# Fitting an antibody Fv to a Pseudomonadaceae AMP-binding enzyme

The site on this AMP-binding enzyme from Pseudomonadaceae poses a problem of mixed chemistry. Leucine, valine and methionine side chains lie among a tyrosine, a histidine and charged groups, so a binder must cover greasy surface without stranding polar atoms away from water.

Target sequence: MRRIDGVQDAAVRLQGEGDEACLVGYVETRAEGAPGRVQIRRALHLSLPHYMIPSRIVLLESLPKTPSGKIDRKRLPEPA

Starting antibody Fv: VH: EVQLQQSGAELVRPGALVKLSCKASGFTSTYYGMHWVKQRPEQGLELIGWIYDPLDITIYDPKFQDKASITADTSSNTAYLQLSSLTSEDTAVYYCARVGRHYIKYWGQGTTLTVSS VL: DIKMTQSPSSMSASLGESVTITCKASRDISKYLSWYQQKPWKSPKTLIYYTDRLEDGVPSRFSGSGSGQDYSLTISSLESDDTATYYCLQLYSPLPTFGSGTKLELK

Structure prediction before any mutation:
């Protein structure tokens, strides 16, 4: 996938169960002028099929990390 | 020329662990999603799950959540399916399948796994 | 999970006939549905994507239709080479699911 300006890192998690399950994207942005949720989703639509695109985007200043420096998915916040 | 080449047939004992591979070649990008599909003898197709490595996305059917682990190695264009605690129910042909741009378009040749006492 | 109810489970038909296979989704899938053909001992082959778009190299006697929850694959002018099992797949939700398959045999 192409890099989106102002995005430092990202992770995706499946939320919910059954036929109500959806993808939640967690996007690390740090700089002024960072892209909003709509802009990020639009960029993803250029390179990903529909079912792989998160239905919700949560913007964070930093993603939680494990001691090894990898994204700690267990510490990702609940979407609003 | 686009190609998905899967690892060879496996004959294993119950309780063992196996790791199947699927190498992609001829694609213009290494970042398209890869799916794993199970087909038991004389049965239909079941999606195990899929991976999109650039965003660290891995999605599993709940039936396979405790059975399967899907990983990828972007540097070698290879996706992996690891199956644990094997039983006779795991005897099947396993396919990898990849999106072209929007839909599952490319299929590997399949890997036959036989779990036998 | 979105359940895909495919029917019939099997059928026989004669050369030159037309047959229709159906898939019903447990919810609206907005035309995100593909059809696959699988011959014995072979990998599945993509026939149709996004309900009615024919994959390159697939004969035009294969056609798809549908919307909402109801979808169909029609094979006209059946040939012996069409003996296969056909599957639908929904690609609407983050967890795609297959129909149970339809075995087609030529008399």
């Amino acid at each position: 996938m192409r890099r989106i300006d102002g995005v430092q890192d990202a992770a995706v998690r499946l939320q919910g169960e059954g036929d109500e399950a959806c993808l939640v994207g967690y996007v690390e942005t740090r700089a002024e002028g960072a892209p909003g949720r709509v802009q990020i989703r639009r960029a993803l639509h250029l390179s990903l099929p529909h079912y792989m695109i998160p239905s919700r985007i949560v913007l964070l200043e930093s993603l939680p990390k494990t001691p090894s420096g990898k994204i700690d998915r267990k510490r990702l916040p609940e979407p609003a | 020329e686009v190609q998905l080449q899967q690892s060879g047939a496996e004959l294993v004992r119950p309780g063992a662990l196996v790791k199947l591979s699927c190498k992609a070649s001829g694609f213009t990008s290494t970042y398209y999603g890869m799916h794993w599909v199970k087909q038991r003898p004389e049965q239909g197709l079941e999606l195990i799950g899929w991976i999109y490595d650039p965003l660290d996305i891995t999605i599993y059917d709940p039936k396979f959540q405790d059975k399967a682990s899907i990983t990828a190695d972007t540097s070698s264009n290879t996706a992996y399916l690891q199956l644990s605690s094997l039983t006779s129910e795991d005897t099947a042909v396993y396919y990898c399948a990849r999106v072209g741009r929007h839909y599952i378009k490319y299929w590997g040749q399949g890997t036959t796994l036989t779990v036998s006492s | 999970d979105i359940k895909m109810t495919q029917s019939p489970s099997s059928m026989s038909a004669s050369l030159g006939e037309s047959v229709t296979i159906t898939c019903k989704a447990s919810r609206d899938i907005s035309k995100y549905l593909s059809w696959y053909q699988q011959k014995p001992w072979k990998s599945p082959k993509t026939l149709i994507y996004y309900t009615d778009r024919l994959e390159d190299g697939v004969p035009s006697r294969f056609s798809g239709s549908g919307s909402g929850q109801d979808y169909s694959l029609t094979i006209s002018s059946l040939e012996s080479d069409d003996t296969a099992t056909y599957y639908c797949l929904q690609l609407y939700s983050p967890l795609p699911t297959f129909g149970s398959g339809t075995k087609l045999e030529l008399k």

Binder residues carry H: for the heavy chain or L: for the light chain, target residues have no prefix, and numbering is sequential along each chain. All structures and outcomes here come from computation, and none has been measured in the laboratory.

At the start, CDR-H2 covers Val12, Leu14, Leu23, Leu48 and Met52 and forms a salt bridge with Arg73, while both chains meet around Tyr51. Each round modifies the parent sequence, meaning the best design so far, and is compared with it.

Round 1. The pair H:I57V and H:G100T outperforms the starting design in silico and becomes the parent sequence. In CDR-H2, valine keeps the isoleucine's contact with Val12 despite being a carbon smaller. In CDR-H3, threonine grazes Pro49, where glycine has no steady partner. H:Pro54 also gains a backbone hydrogen bond to Arg2. A slight resettling of the loops may explain the gain, but neither replacement is tested alone.

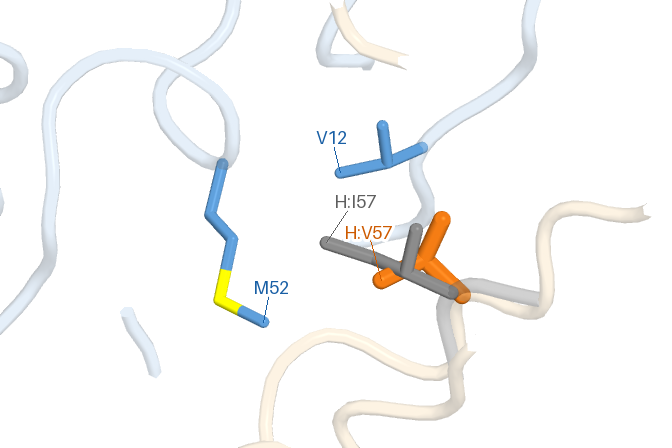
H:I57V is shown with Val12 and Met52, with the old side chain gray, the new one orange and target residues blue. In every panel, a dashed line is a polar contact in that particular model; the text counts only contacts that most of the models share.

Round 2. With H:D56N and H:I104V, the design underperforms in silico, and the parent sequence stays. The neutral amide at H:56 in CDR-H2 keeps the backbone hydrogen bond to Arg73 but trades the salt bridge for a hydrogen bond to the Ala10 backbone. H:104 in CDR-H3 only brushes Tyr51 in either form. Elsewhere, H:Pro54 loses its bond to Arg2 and H:Ile59 leaves Leu14, so the cost may be spread along CDR-H2.

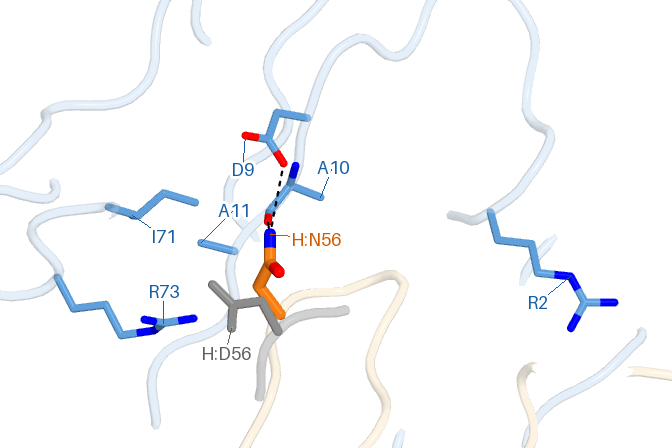
H:D56N is shown among Arg2, Asp9, Ala10, Ala11, Ile71 and Arg73.

Round 3. Combining H:H35Y, H:D56G, L:Y32F and L:L91M gives a variant that underperforms by a wide margin and is dropped. It cannot be placed reliably on the target, so only the old contacts are known. H:His35 in CDR-H1 hydrogen-bonds to Tyr51, L:Leu91 in CDR-L3 lies against that ring, and L:Tyr32 in CDR-L1 rests on His50. Crowding around Tyr51 is one possible cause, and glycine also removes the charge facing Arg73.

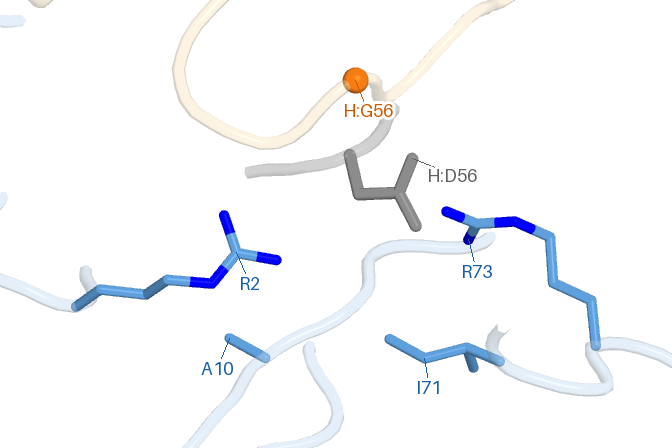
H:D56G is laid onto the parent's pose near Arg2, Ala10, Ile71 and Arg73.

Round 4. H:L55G with L:Y32N underperforms heavily in silico, and neither is kept. In the parent sequence, H:Leu55 of CDR-H2 covers Met1 and Val12, while L:Tyr32 meets His50. The variant yields no dependable complex. Both replacements shrink a contacting side chain, which plausibly leaves less surface buried, and glycine may also loosen the loop.

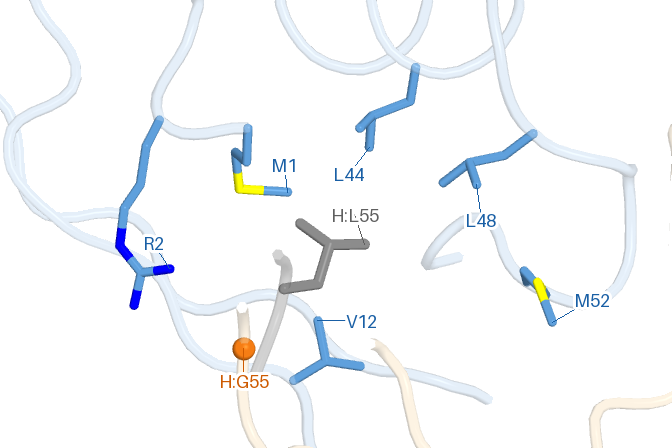
H:L55G is overlaid on the parent's pose with Met1, Val12, Leu44 and Leu48.

Round 5. The set H:W50I, H:Y52I, L:L91V and L:Y92V greatly underperforms and is discarded. The parent's H:Trp50 in CDR-H2 spans Leu23, Tyr51 and Met52, and H:Tyr52 leans on Leu48. In CDR-L3, L:Leu91 meets Tyr51 and L:Tyr92 skims it and His50. The variant's placement is uncertain. Its short, branched side chains are hydrophobic, but probably cannot reach across the same surface.

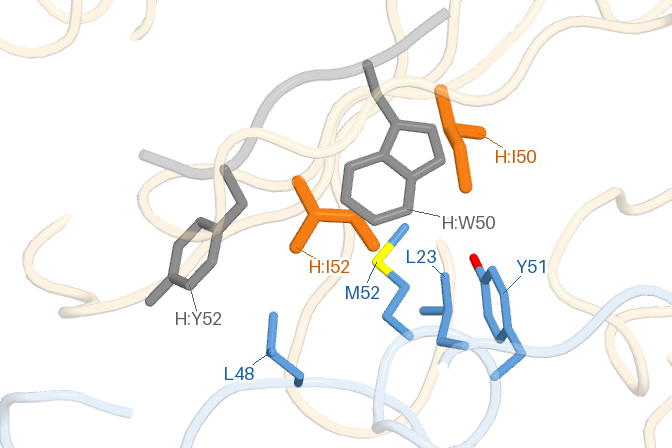
H:W50I and H:Y52I are shown with Leu23, Leu48, Tyr51 and Met52.

Round 6. A variant carrying H:Y52D and H:L55F underperforms sharply in silico and is set aside. No trustworthy arrangement emerges. If the loop stayed put, aspartate would bring a charge against Leu48, where shedding water is costly, and a rigid phenyl ring would have to fit the leucine's place by Met1 and Val12. Either could be responsible.

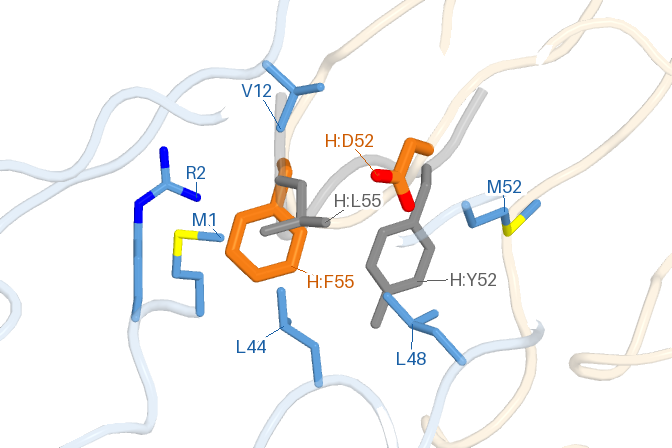
H:L55F and H:Y52D are laid onto the parent's pose beside Met1, Val12, Leu44, Leu48 and Met52.

Round 7. At the same positions, H:Y52F and H:L55Q also underperform by a large margin, leaving the parent sequence unchanged. The complex is again unresolved. Phenylalanine preserves a ring for Leu48, whereas glutamine offers a polar amide to Met1 and Val12. Chemistry makes the glutamine the likelier culprit, though a role for the tyrosine hydroxyl cannot be excluded.

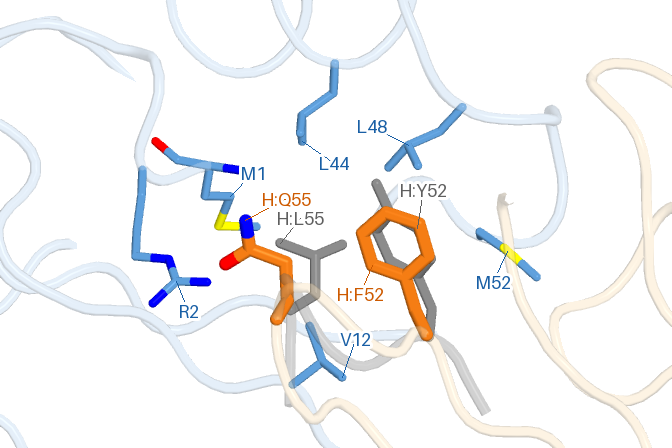
H:L55Q and H:Y52F appear with Met1, Val12, Leu44, Leu48 and Met52.

Round 8. Together, H:W50Y, H:I59L, H:V99I and L:L91F underperform severely in silico and are not retained. In the parent sequence, H:Ile59 of CDR-H2 touches Leu14 and Leu23, while H:Val99 of CDR-H3 touches Pro49, Tyr51 and Met52. H:Trp50 and L:Leu91 also border Tyr51. The variant has no reliable placement despite staying broadly hydrophobic, which suggests that this patch is sensitive to shape.

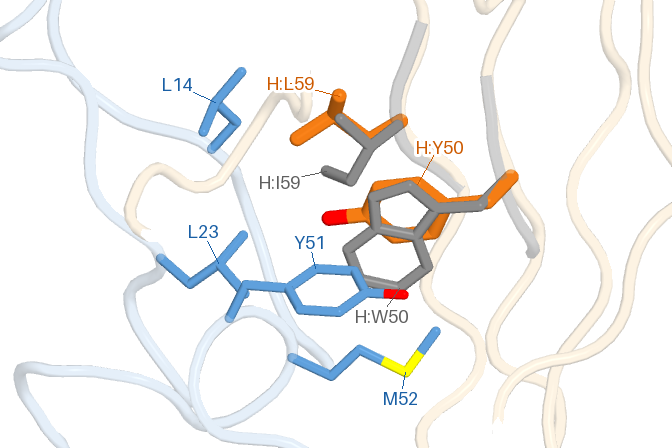
H:W50Y and H:I59L are overlaid on the parent's pose with Leu14, Leu23, Tyr51 and Met52.

Round 9. With H:T100D and L:L95R, the design outperforms the parent sequence in silico, and both are carried forward. Arginine at L:95 in CDR-L3 lies against Leu14, which the leucine does not steadily reach. Its long hydrocarbon stem can cover a nonpolar neighbour while the charged tip stays in water. Aspartate at H:100 gives up the faint Pro49 contact, and the H:Pro54 bond to Arg2 disappears. The Leu14 contact is a plausible source of the gain, but the replacements are not separated.

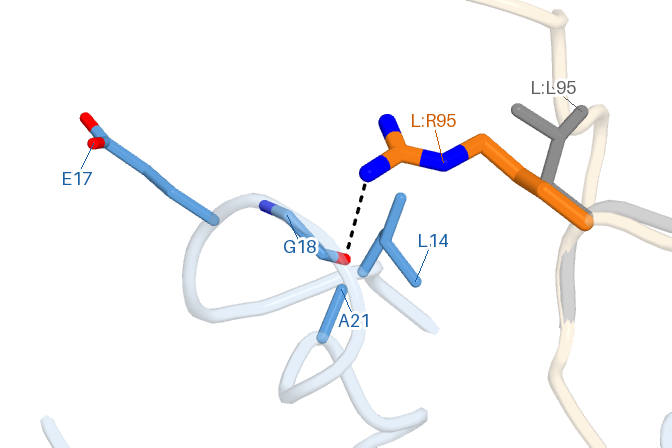
L:L95R is shown with Leu14, Glu17, Gly18 and Ala21.

Round 10. H:H35M plus H:D56M strongly underperforms the new parent sequence and is dropped. Methionine at H:35 still touches Tyr51 but loses the hydrogen bond. At H:56, the backbone bond to Arg73 survives, while the salt bridge and Ala11 contact go. The parent's backbone-to-backbone hydrogen bond between H:Leu55 and Val12 is lost too. New contacts, including H:Tyr52 with Met52 and L:Ser26 with Asp19, apparently cannot repay these losses.

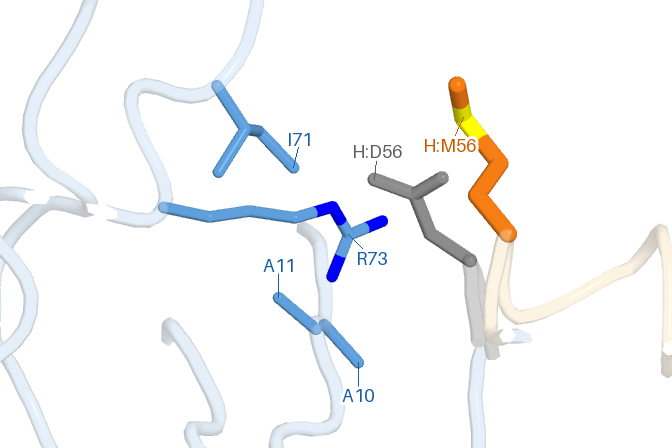
H:D56M is shown beside Ala10, Ala11, Ile71 and Arg73.

Round 11. The combination H:D56G, L:L91I, L:P94M and L:P96L underperforms in silico and is not adopted. CDR-L3 remains engaged: L:Ile91 and L:Leu96 touch Tyr51, the former adds a backbone hydrogen bond to His50, and L:Met94 holds Leu14 and Leu23 while exchanging Cys22 for Ala21. Glycine at H:56, however, retains only its backbone bond to Arg73, and H:Trp50 leaves Leu23. These heavy-chain losses may outweigh anything CDR-L3 gains.

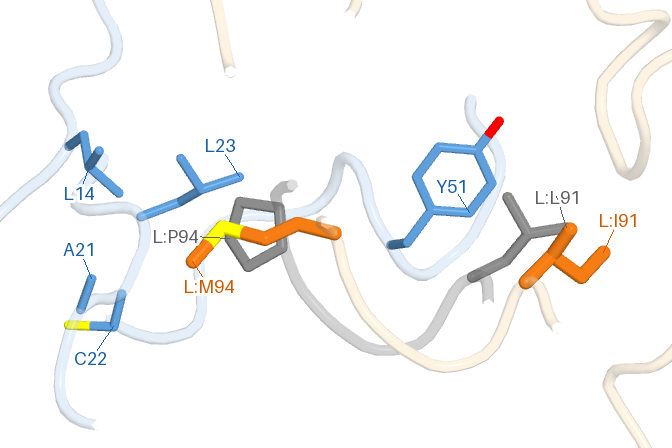
L:P94M and L:L91I appear with Leu14, Ala21, Cys22, Leu23 and Tyr51.

Round 12. Introducing H:L55R and L:S93N makes the design underperform by a wide margin, so the parent sequence stands. H:Leu55 nestles against Met1, Val12 and Leu44 and pairs with the Val12 backbone. Arginine abandons all of this and sits against the like-charged Arg2. Its backbone bonds to Arg73 as that of H:Asp56 lets go, and H:Asp53 gains a salt bridge to Arg2. L:Asn93 in CDR-L3 merely grazes Asp19 and Tyr51, so the rearranged CDR-H2 seems the likelier cause.

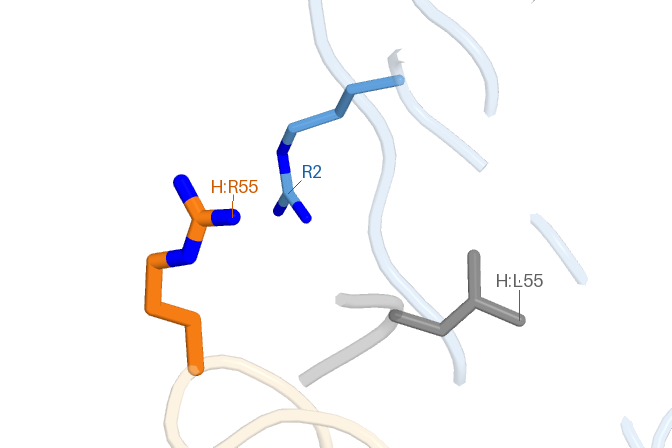
H:L55R is shown near Arg2, with the old binder laid onto the new pose.

Round 13. H:W50V, H:P54V, H:L55V and H:R101L together underperform heavily in silico, and none is kept. The variant cannot be positioned with confidence. In the parent sequence, H:Pro54 only skims Met1, and H:Arg101 of CDR-H3 skims Ser47, Leu48 and Pro49. Shortening the more deeply engaged H:Trp50 and H:Leu55 probably matters more, although removing proline could also reshape the loop.

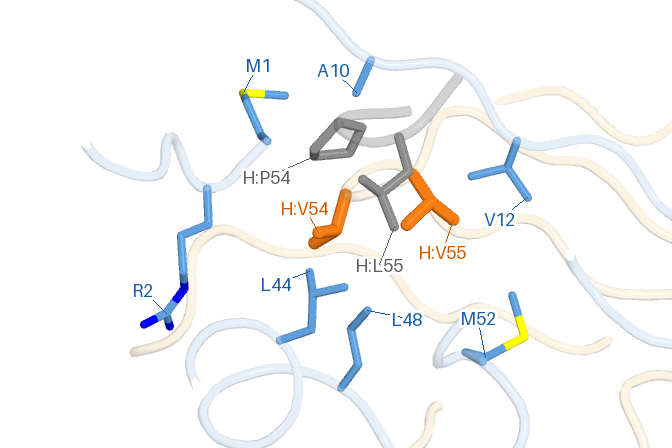
H:L55V and H:P54V are shown with Met1, Arg2, Ala10, Val12 and Leu44.

Round 14. The pair H:R101K and H:I104V performs on a par with the parent sequence in silico, which is therefore retained. Lysine settles against Leu46 in place of arginine's glancing contacts, and valine brushes Tyr51 just as isoleucine does. These CDR-H3 positions appear to tolerate conservative replacement.

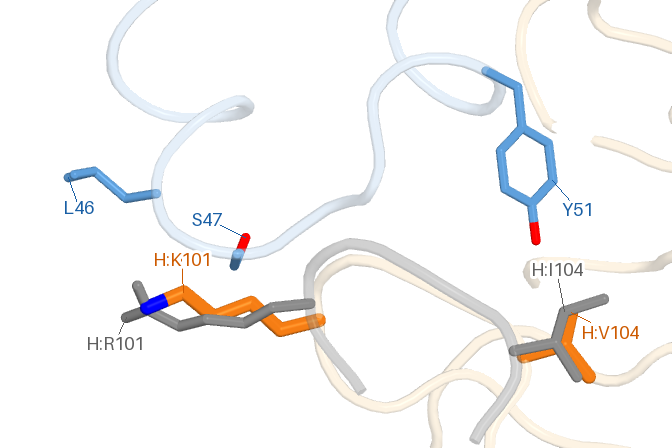
H:R101K and H:I104V appear with Leu46, Ser47 and Tyr51.

Round 15. A variant with H:Y32K and H:Y52M underperforms in silico and is set aside. Lysine in CDR-H1 just reaches Ser47, where the tyrosine has no steady contact. Methionine keeps Leu48 and adds Met52. However, the backbone hydrogen bonds from H:Leu55 to Val12 and from L:Tyr92 to His50 vanish, suggesting that the local gain comes with a poorer fit elsewhere.

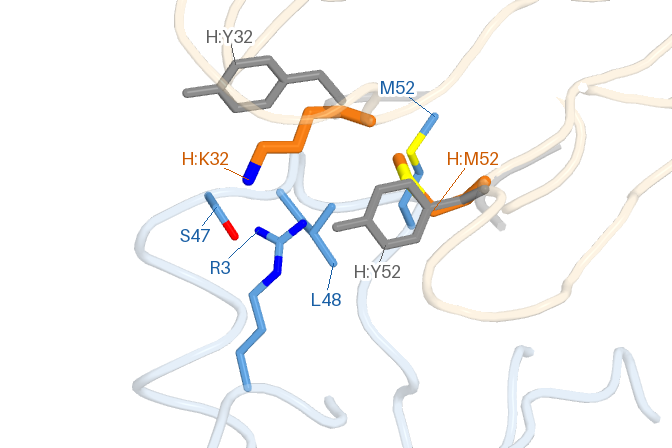
H:Y52M and H:Y32K are shown with Arg3, Ser47, Leu48 and Met52.

Round 16. The set H:D56N, H:I104V, L:S30R and L:S93D outperforms the parent sequence in silico and replaces it. Asparagine gives up the Arg73 salt bridge but keeps the backbone bond and the Ala11 contact. It also touches Ile71 and hydrogen-bonds to Asp9 and the Ala10 backbone, as suits an amide that can donate where a carboxylate cannot. L:30 in CDR-L1 still has no steady contact, and H:104 and L:93 still only brush Tyr51. L:Arg27 gains a salt bridge with Asp19, while L:Tyr92 swaps its backbone bond to His50 for packing. The same heavy-chain pair underperforms in round 2, so its effect may depend on the surrounding sequence, or the light-chain replacements may supply the gain.

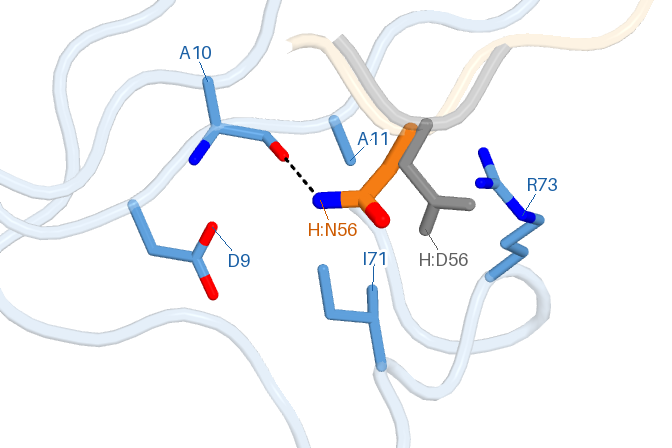
H:D56N is shown with Asp9, Ala10, Ala11, Ile71 and Arg73.

The round 16 design is the best overall and far outperforms the start in silico, with a confidently predicted interface. It carries H:D56N, H:I57V, H:G100D, H:I104V, L:S30R, L:S93D and L:L95R.

Final sequence: VH: EVQLQQSGAELVRPGALVKLSCKASGFTSTYYGMHWVKQRPEQGLELIGWIYDPLNVTIYDPKFQDKASITADTSSNTAYLQLSSLTSEDTAVYYCARVDRHYVKYWGQGTTLTVSS VL: DIKMTQSPSSMSASLGESVTITCKASRDIRKYLSWYQQKPWKSPKTLIYYTDRLEDGVPSRFSGSGSGQDYSLTISSLESDDTATYYCLQLYDPRPTFGSGTKLELK

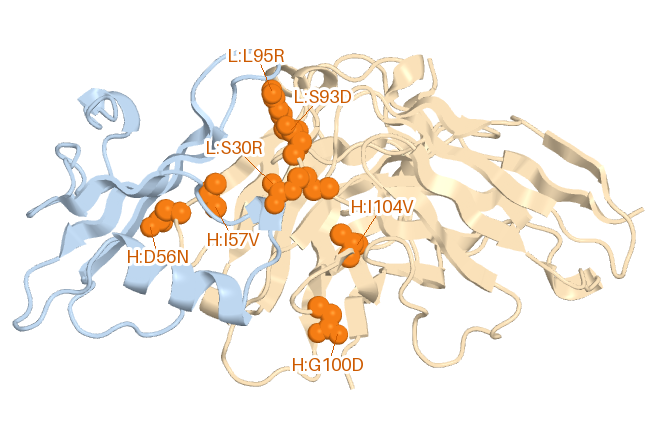
The whole final complex is shown with the target pale blue, the binder pale orange and side chains that differ from the start as orange spheres.

The predictions favor a binder that encloses Tyr51 closely, with a hydrogen-bonding histidine at H:35, a broad tryptophan at H:50, and L:Leu91 and L:Pro96 alongside. Tyrosines suit Leu48 (H:Tyr52) and His50 (L:Tyr32 and L:Tyr92). Aliphatic surface covers the rest: H:Leu55 and H:Val57 on Val12, H:Val99 on Pro49 and Met52, and H:Ile59 and L:Pro94 on Leu14 and Leu23, with L:Arg95 also reaching Leu14. Among the polar groups, the models favor aspartate or, in the final context, asparagine at H:56, and L:Arg27 opposite Asp19.

They disfavor shrinking H:Trp50, reshaping the residues around Tyr51, stripping the polar groups from H:35 and H:56, and replacing H:Tyr52 or H:Leu55. Every round changes several residues, so these preferences are inferences from combinations. The designs that advance in silico leave this core intact and vary the positions around it.